# Minibinder variants against a putative bacterial endoribonuclease L-PSP

The target was a putative endoribonuclease L-PSP from bacteria.

Target sequence: MSLRQVITIENAAVGPYSPGVQVGDTLYISGQIPLDFDTGSLVTGPIADQAAQALDNIGRVLSRAGFAWGDLVKCTILLTDINDFAAVNEVYARYVQQPYPARAAYAVAALPKGAGIEIEAIAIRDAAAPSA

Starting binder: SERLKQQGIILYQLVRRIRKLKKHLKEKLASGSASPEEVQKPKDAISEYSKEFREKRAKSESPDAPALEKEFEDILNN

Computed backbone of the complex, before any changes:
């Protein structure tokens, strides 16, 4: 039996998608562009600021669903310029925790709203003993 | 320690949200056309995130916490 739950955050979805979908202990997090959920504005400018906002958005979905940063098992980083990867990686390293999630990073032709970065992720809550 | 890193991330996120909300509020006030709701909503969010920051800071052992607390206070005082 599937325990499907939609994770909602005010201002987080601007189309026919959910910010996150949880099925059992697995959370699928929609790709996050640097949209500020509190203001409704896209963060622009240096790619490091854009990456920080996208990761903050992932953190909001994690928190709303009752997951932790340590529960991330897969991240995919989409860039409009692959030369930005090193700067993004420095910001990314601030958020992710060991054991590190599996990761893909690659360039795409364009992202929604002219964003320079989009990050999607999958988290799995550890099903270990309750004291863990 | 991953627990201390997670504590630091939580505080960092709160400071970042408050800073952006303060900037947003200043822009709304400067516009001269913001509705009362457009002004009050960011103010309420700042208040709620500030309360959360103080609660989390009091329990934090993160080595980042003192610097983040200074940023937090600087943002609220300016």
């Amino acid at each position: 039996m599937s325990l499907r739950q939609v994770i909602t955050i005010e201002n987080a979805a601007v189309g026919p998608y959910s910010p996150g979908v949880q099925v059992g202990d697995t959370l699928y997090i929609s790709g996050q562009i640097p949209l500020d959920f509190d203001t409704g504005s896209l963060v622009t400018g240096p790619i490091a600021d854009q990456a920080a906002q996208a990761l903050d958005n992932i953190g909001r979905v994690l928190s709303r669903a009752g997951f932790a940063w340590g529960d991330l098992v897969k991240c995919t980083i989409l860039l409009t310029d692959i030369n930005d990867f090193a700067a993004v990686n420095e910001v990314y390293a601030r958020y992710v925790q060991q054991p590190y999630p599996a990761r893909a990073a690659y360039a795409v032709a364009a992202l929604p709203k002219g964003a320079g970065i989009e990050i999607e992720a999958i988290a799995i809550r550890d099903a270990a003993a309750p004291s863990a | 320690s991953e627990r201390l890193k997670q504590q630091g991330i939580i505080l960092y996120q709160l400071v970042r949200r408050i800073r952006k909300l303060k900037k947003h509020l200043k822009e709304k006030l400067a516009s001269g056309s913001a509705s009362p709701e457009e002004v009050q909503k960011p103010k309420d969010a700042i208040s709620e995130y500030s309360k959360e920051f103080r609660e989390k800071r009091a329990k934090s052992e993160s080595p980042d916490a003192p610097a983040l607390e200074k940023e937090f206070e600087d943002i609220l005082n300016n």

Every structure and effect described here was predicted, and none rests on a binding measurement.

## E to R at position 2, Q to M at position 13

On the binder's first helix, E2 only grazed target Q97 and Q98, while Q13 rested against target Y95. The mutant with arginine and methionine at these positions scored far above the start and became the baseline.

R2 reached target A128 and hydrogen-bonded to its backbone, and M13 lay against target G59, W69 and Y95. Binder Q6 gained a hydrogen bond to the backbone of target W69, although binder K5 and R16 lost hydrogen bonds. Methionine plausibly suited the aromatic patch better than a polar amide, but neither mutation was tested alone.

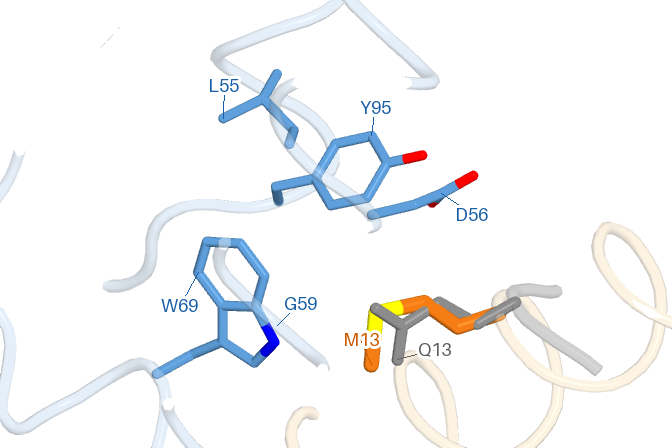
Q to M at position 13 near target G59, W69 and Y95, with the old side chain gray, the new one orange and target residues blue. In every panel, a dashed line is a polar contact in that particular model; some don't hold up in repeat predictions, and the text doesn't count them.

## R to V at position 2, I to V at position 9

Valine replaced both R2, which held the backbone of target A128, and I9, which sat against target W69 and Y95. This mutant scored below the baseline.

V9 kept both aromatic neighbors, but V2 lost target A128, and binder K20 lost a salt bridge to target D56. Valine's short, nonpolar side chain probably could not stand in for arginine's reach and hydrogen bonding.

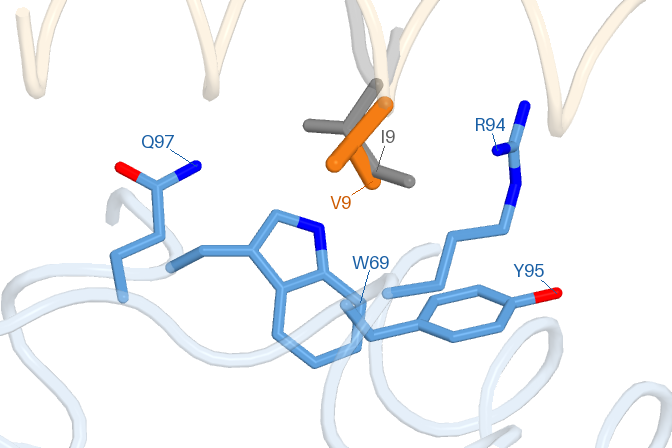
I to V at position 9, with target W69, R94, Y95 and Q97.

## Q to L at position 6, R to D at position 17

Binder Q6 touched target A68 and bonded to the W69 backbone, while binder R17 lay against target D38 and the like-charged R60. Substituting leucine and aspartate was predicted to impair binding severely.

The mutant could not be placed reliably on the target, so its contacts were unknown. Leucine cannot form a side-chain hydrogen bond, and aspartate may have been repelled by target D38 and D56.

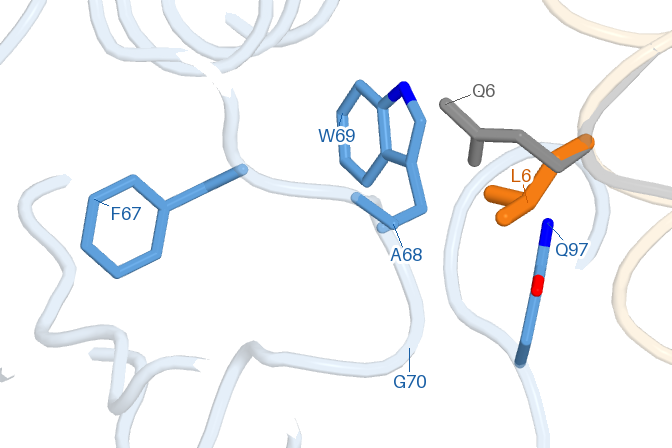
Q to L at position 6, overlaid on the baseline pose near target A68, W69 and G70.

## K to R at position 5, R to K at position 17

These mutations preserved the charges of K5, which skimmed target Q97, and R17, which met target D38 and R60. The result was a much poorer predicted binder.

R5 gained hydrogen bonds to the backbone of target A93 and V96. K17, however, lost arginine's packing while staying near the positive target R60, and binder K20 lost its bridge to target D56. Charge alone seemed insufficient at position 17.

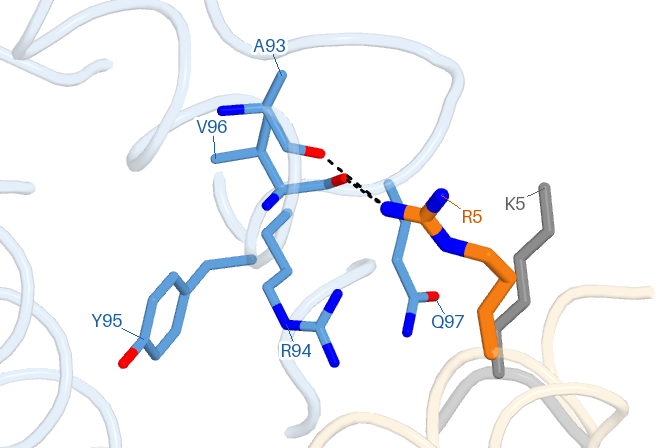
K to R at position 5, beside target A93, V96 and Q97.

## R to W at position 16, A to L at position 45

Binder R16 formed a salt bridge with target D56 and a hydrogen bond with Y95. On the binder's second helix, A45 had no lasting contact. With tryptophan and leucine in their places, the mutant scored above the baseline, and both mutations were carried forward.

W16 spread across target D49, A52, Q53 and D56 and hydrogen-bonded to Q53. L45 reached target D38, and binder R17 now leaned on target D56. The broader packing may have outweighed the lost polar interactions, though each mutation's share was unresolved.

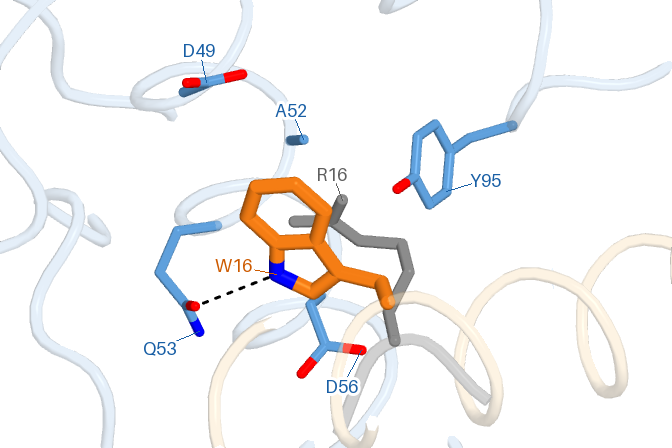
R to W at position 16, among target D49, A52, Q53, D56 and Y95.

## I to F at position 9, M to E at position 13

Phenylalanine replaced I9, which touched target W69, Y95 and Q97, and glutamate replaced M13, which touched target G59 and W69. The pair scored far below the new baseline.

F9 retained the aromatic contacts, whereas E13 lost methionine's packing and put a negative charge near target D56. Binder Q6 and W16 also lost hydrogen bonds. An acid in this largely nonpolar spot was a likely cause, although the bulkier ring could have contributed.

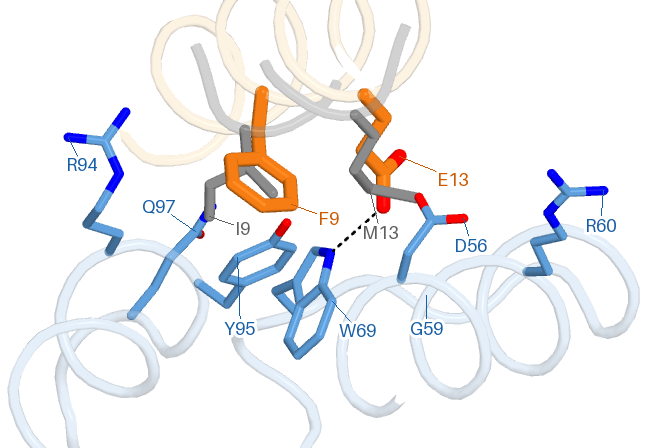
I to F at position 9 and M to E at position 13, with target D56, G59, W69 and Y95.

## I to V at position 9, R to S at position 17

This mutant shortened I9, next to target W69, Y95 and Q97, and R17, which bridged to target D56 and lay against R60. It was a poorer predicted binder than the baseline.

V9 no longer reached target Q97. S17 hydrogen-bonded to target R60 but gave up the D56 salt bridge, suggesting that relief from the like charge did not repay the lost contacts.

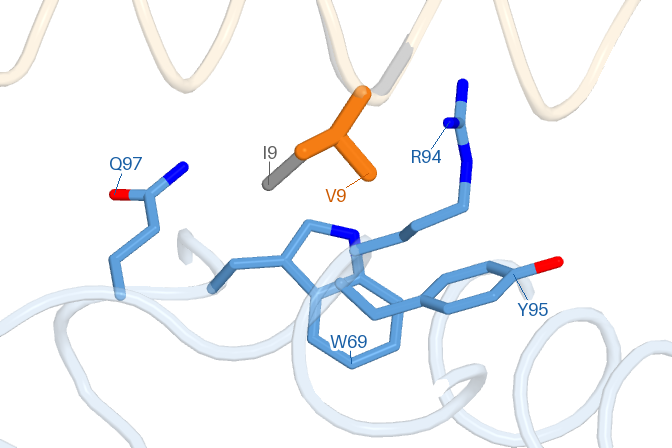
I to V at position 9, facing target W69, Y95 and Q97.

## R to K at position 17, L to E at position 21

Binder R17 paired with target D56, while binder L21 only brushed the target loop at D38 and T39. Introducing lysine and glutamate was predicted to impair binding greatly.

No dependable model of the complex emerged. Glutamate would have faced an acidic loop, and lysine at position 17 had already appeared in a poor mutant, so either could have been responsible.

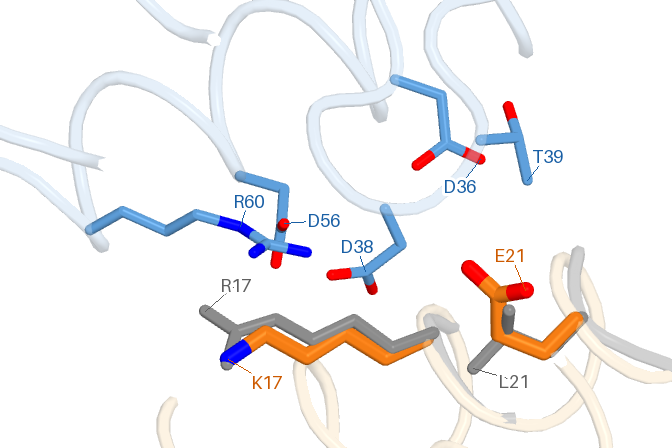
R to K at position 17 and L to E at position 21, superimposed on the baseline pose near target D36, D38, D56 and R60.

## R to E at position 17, L to H at position 45

Glutamate reversed the charge of R17, the partner of target D56, and histidine replaced L45, which rested on target D38. The mutant scored far below the baseline.

Its position on the target was too uncertain to read contacts from. As with aspartate earlier, repulsion from target D38 and D56 may have exceeded any attraction to R60.

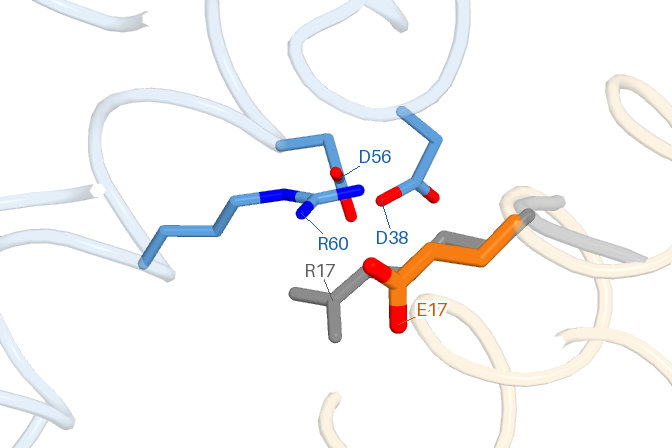
R to E at position 17, placed on the baseline pose beside target D38, D56 and R60.

## R to K at position 2, W to T at position 16

Binder R2 bonded to the backbone of target A128, and binder W16 covered target D49, A52, Q53 and D56. Changing them to lysine and threonine gave a much poorer predicted binder.

K2 still touched target A128, without the hydrogen bond. T16 made no persistent contact, and binder K20 lost its bridge to target D36. Threonine was probably too small to cover the surface that tryptophan had occupied.

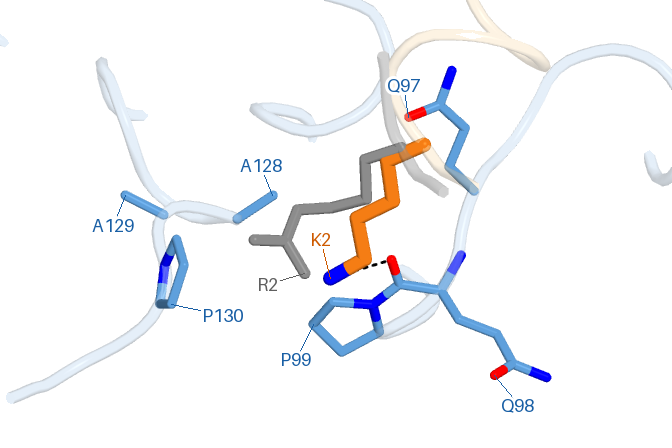
R to K at position 2, near target Q97, Q98 and A128.

## Q to D at position 6, H to R at position 24

Aspartate replaced Q6, which met target A68 and the W69 backbone, and arginine replaced H24, which touched target T39. Together they were predicted to impair binding.

Both new residues kept their predecessors' contacts, leaving no local explanation. The losses lay elsewhere: the backbone hydrogen bond made by binder R2, and the packing of binder I9 and W16 against target Q97 and D49, respectively.

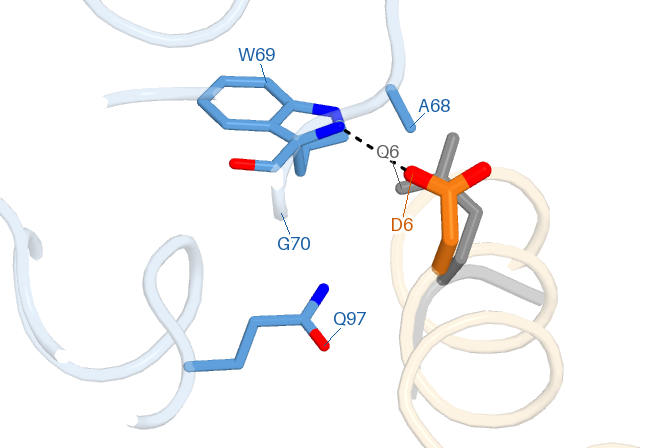
Q to D at position 6, with target A68, W69, G70 and Q97.

## Q to M at position 6, W to N at position 16

Here methionine replaced Q6, bonded to the backbone of target W69, and asparagine replaced W16, which lay over target A52, Q53 and D56. The mutant scored below the baseline.

Both new side chains made only glancing contact. Binder M13 shifted from target W69 to D56 and Y95, and binder K20 lost its bridge to target D36. The missing hydrogen bond and the missing ring could each have mattered.

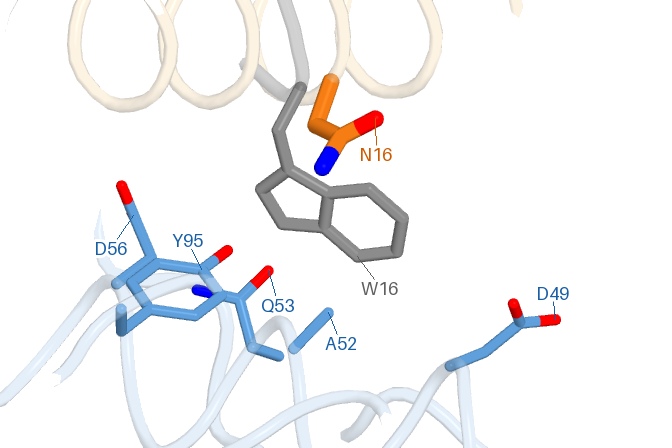
W to N at position 16, opposite target A52, Q53, D56 and Y95.

## R to T at position 2, K to L at position 20

Binder R2 held target A128, while binder K20 bridged to target D36 and touched V43. The version with threonine and leucine was a poorer predicted binder.

T2 merely grazed target Q97. L20 met target V43 and D49 but could not form a salt bridge, and binder Q6 and Y49 lost hydrogen bonds to target W69 and R60. The added packing apparently did not offset these polar losses.

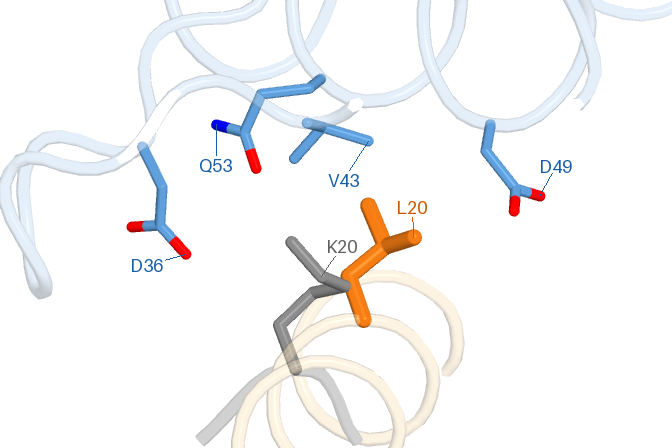
K to L at position 20, among target D36, V43, D49 and Q53.

## R to A at position 2, R to M at position 17

Neutral residues replaced R2, at target A128, and R17, at target D56 and R60. The mutations were predicted to impair binding sharply.

A2 and M17 hardly engaged the target, and binder Q6 lost its backbone hydrogen bond. Methionine offered length without a charged, hydrogen-bonding tip, which suggested that length alone was also insufficient at position 17.

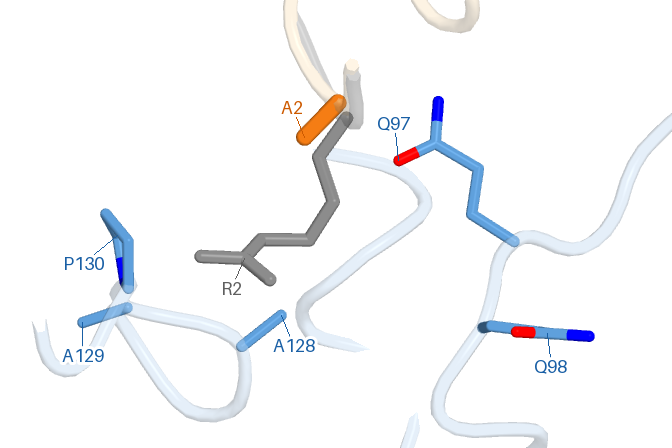
R to A at position 2, with target Q97, Q98 and A128.

## K to D at position 5, Y to Q at position 49

Binder K5 rested on target Q97. From the second helix, Y49 lay against target D38 and hydrogen-bonded to both D38 and R60. The mutant carrying aspartate and glutamine scored far below the baseline.

Q49 kept only the bond to target D38, and D5 scarcely met target Q97. The binder's N-terminal contacts also changed: S1 and R3 found target E90 and Y100, while binder R2 and Q6 lost their backbone bonds. Either this rearrangement or the loss of tyrosine's bridging role could explain the drop.

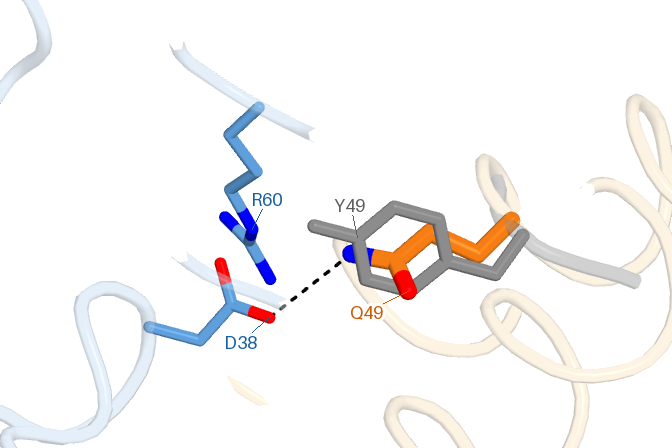
Y to Q at position 49, beside target D38 and R60.

## Y to W at position 12, W to H at position 16

The ring grew at Y12, which lay against target R94 and Y95, and shrank at W16, which spanned target D49, A52, Q53 and D56. This combination was a far poorer predicted binder.

W12 kept the same neighbors, but H16 only skimmed target A52. As with threonine and asparagine, lost coverage at position 16 was the likeliest reason.

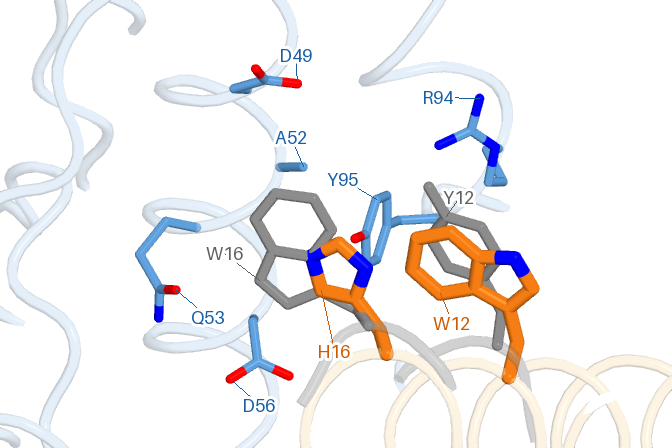
Y to W at position 12 and W to H at position 16, with target A52, Q53, D56, R94 and Y95.

## I to M at position 9, L to R at position 21

Methionine replaced I9, which touched target W69, Y95 and Q97, and arginine replaced L21, at the fringe of target D38 and T39. The mutations were predicted to improve binding, and both were kept.

M9 stayed against target W69 and Y95, while R21 formed salt bridges with target D36 and D38. Binder K41 gained a hydrogen bond to the backbone of target D38, although binder M13 and W16 shed some contacts. Matching the acidic loop with a positive charge was a plausible reason, consistent with the poor glutamate mutant, but a contribution from M9 could not be excluded.

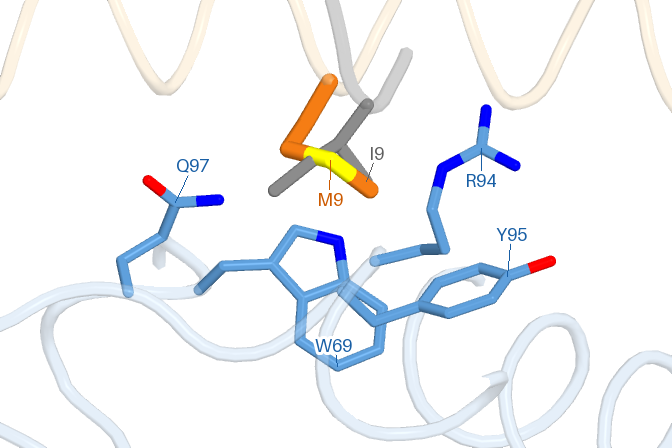
I to M at position 9, next to target W69, R94, Y95 and Q97.

## The resulting design and what the predictions favored

This last mutant was the best overall and scored far above the start. It carried R2, M9, M13, W16, R21 and L45, and its interface was predicted with confidence.

Final binder: SRRLKQQGMILYMLVWRIRKRKKHLKEKLASGSASPEEVQKPKDLISEYSKEFREKRAKSESPDAPALEKEFEDILNN

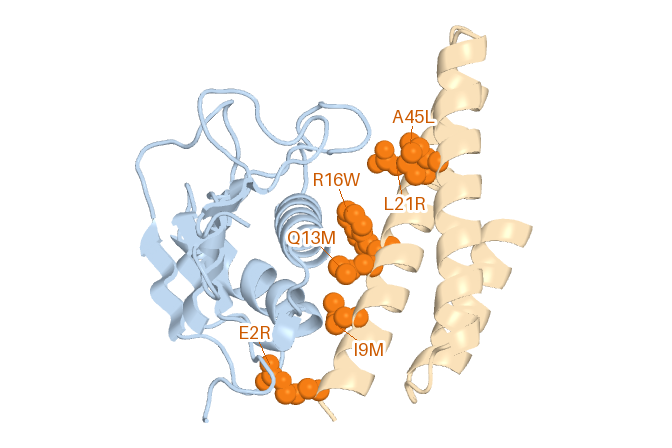
The final complex, with the target pale blue, the binder pale orange and side chains that differ from the start as orange spheres.

Because mutations came in pairs, the preferences at single positions remained inferences. Along the binder's first helix, the predictions favored flexible nonpolar side chains at positions 9 and 13, against the patch formed by target W69 and Y95. They also favored a large aromatic at position 16, over target A52, Q53 and D56. Binder Y12 covered target R94 and Y95, and binder Q6 supplied a hydrogen bond to the target's backbone.

Around this core, long basic side chains matched the target's acids: binder R17 with target D56, binder K20 with target D36, and binder R21 with target D36 and D38. Arginine was also preferred at position 2, although its partner changed from target A128 to D71 in the final model. On the second helix, K41, L45 and Y49 converged on target D38, with the tyrosine also bonding to target R60.

The predictions disfavored mutants with acids at binder positions 13, 17 or 21, smaller residues at position 16, or glutamine at position 49. Every mutant that replaced binder R17 scored below its baseline, so the predictions favored keeping that arginine despite its closeness to target R60.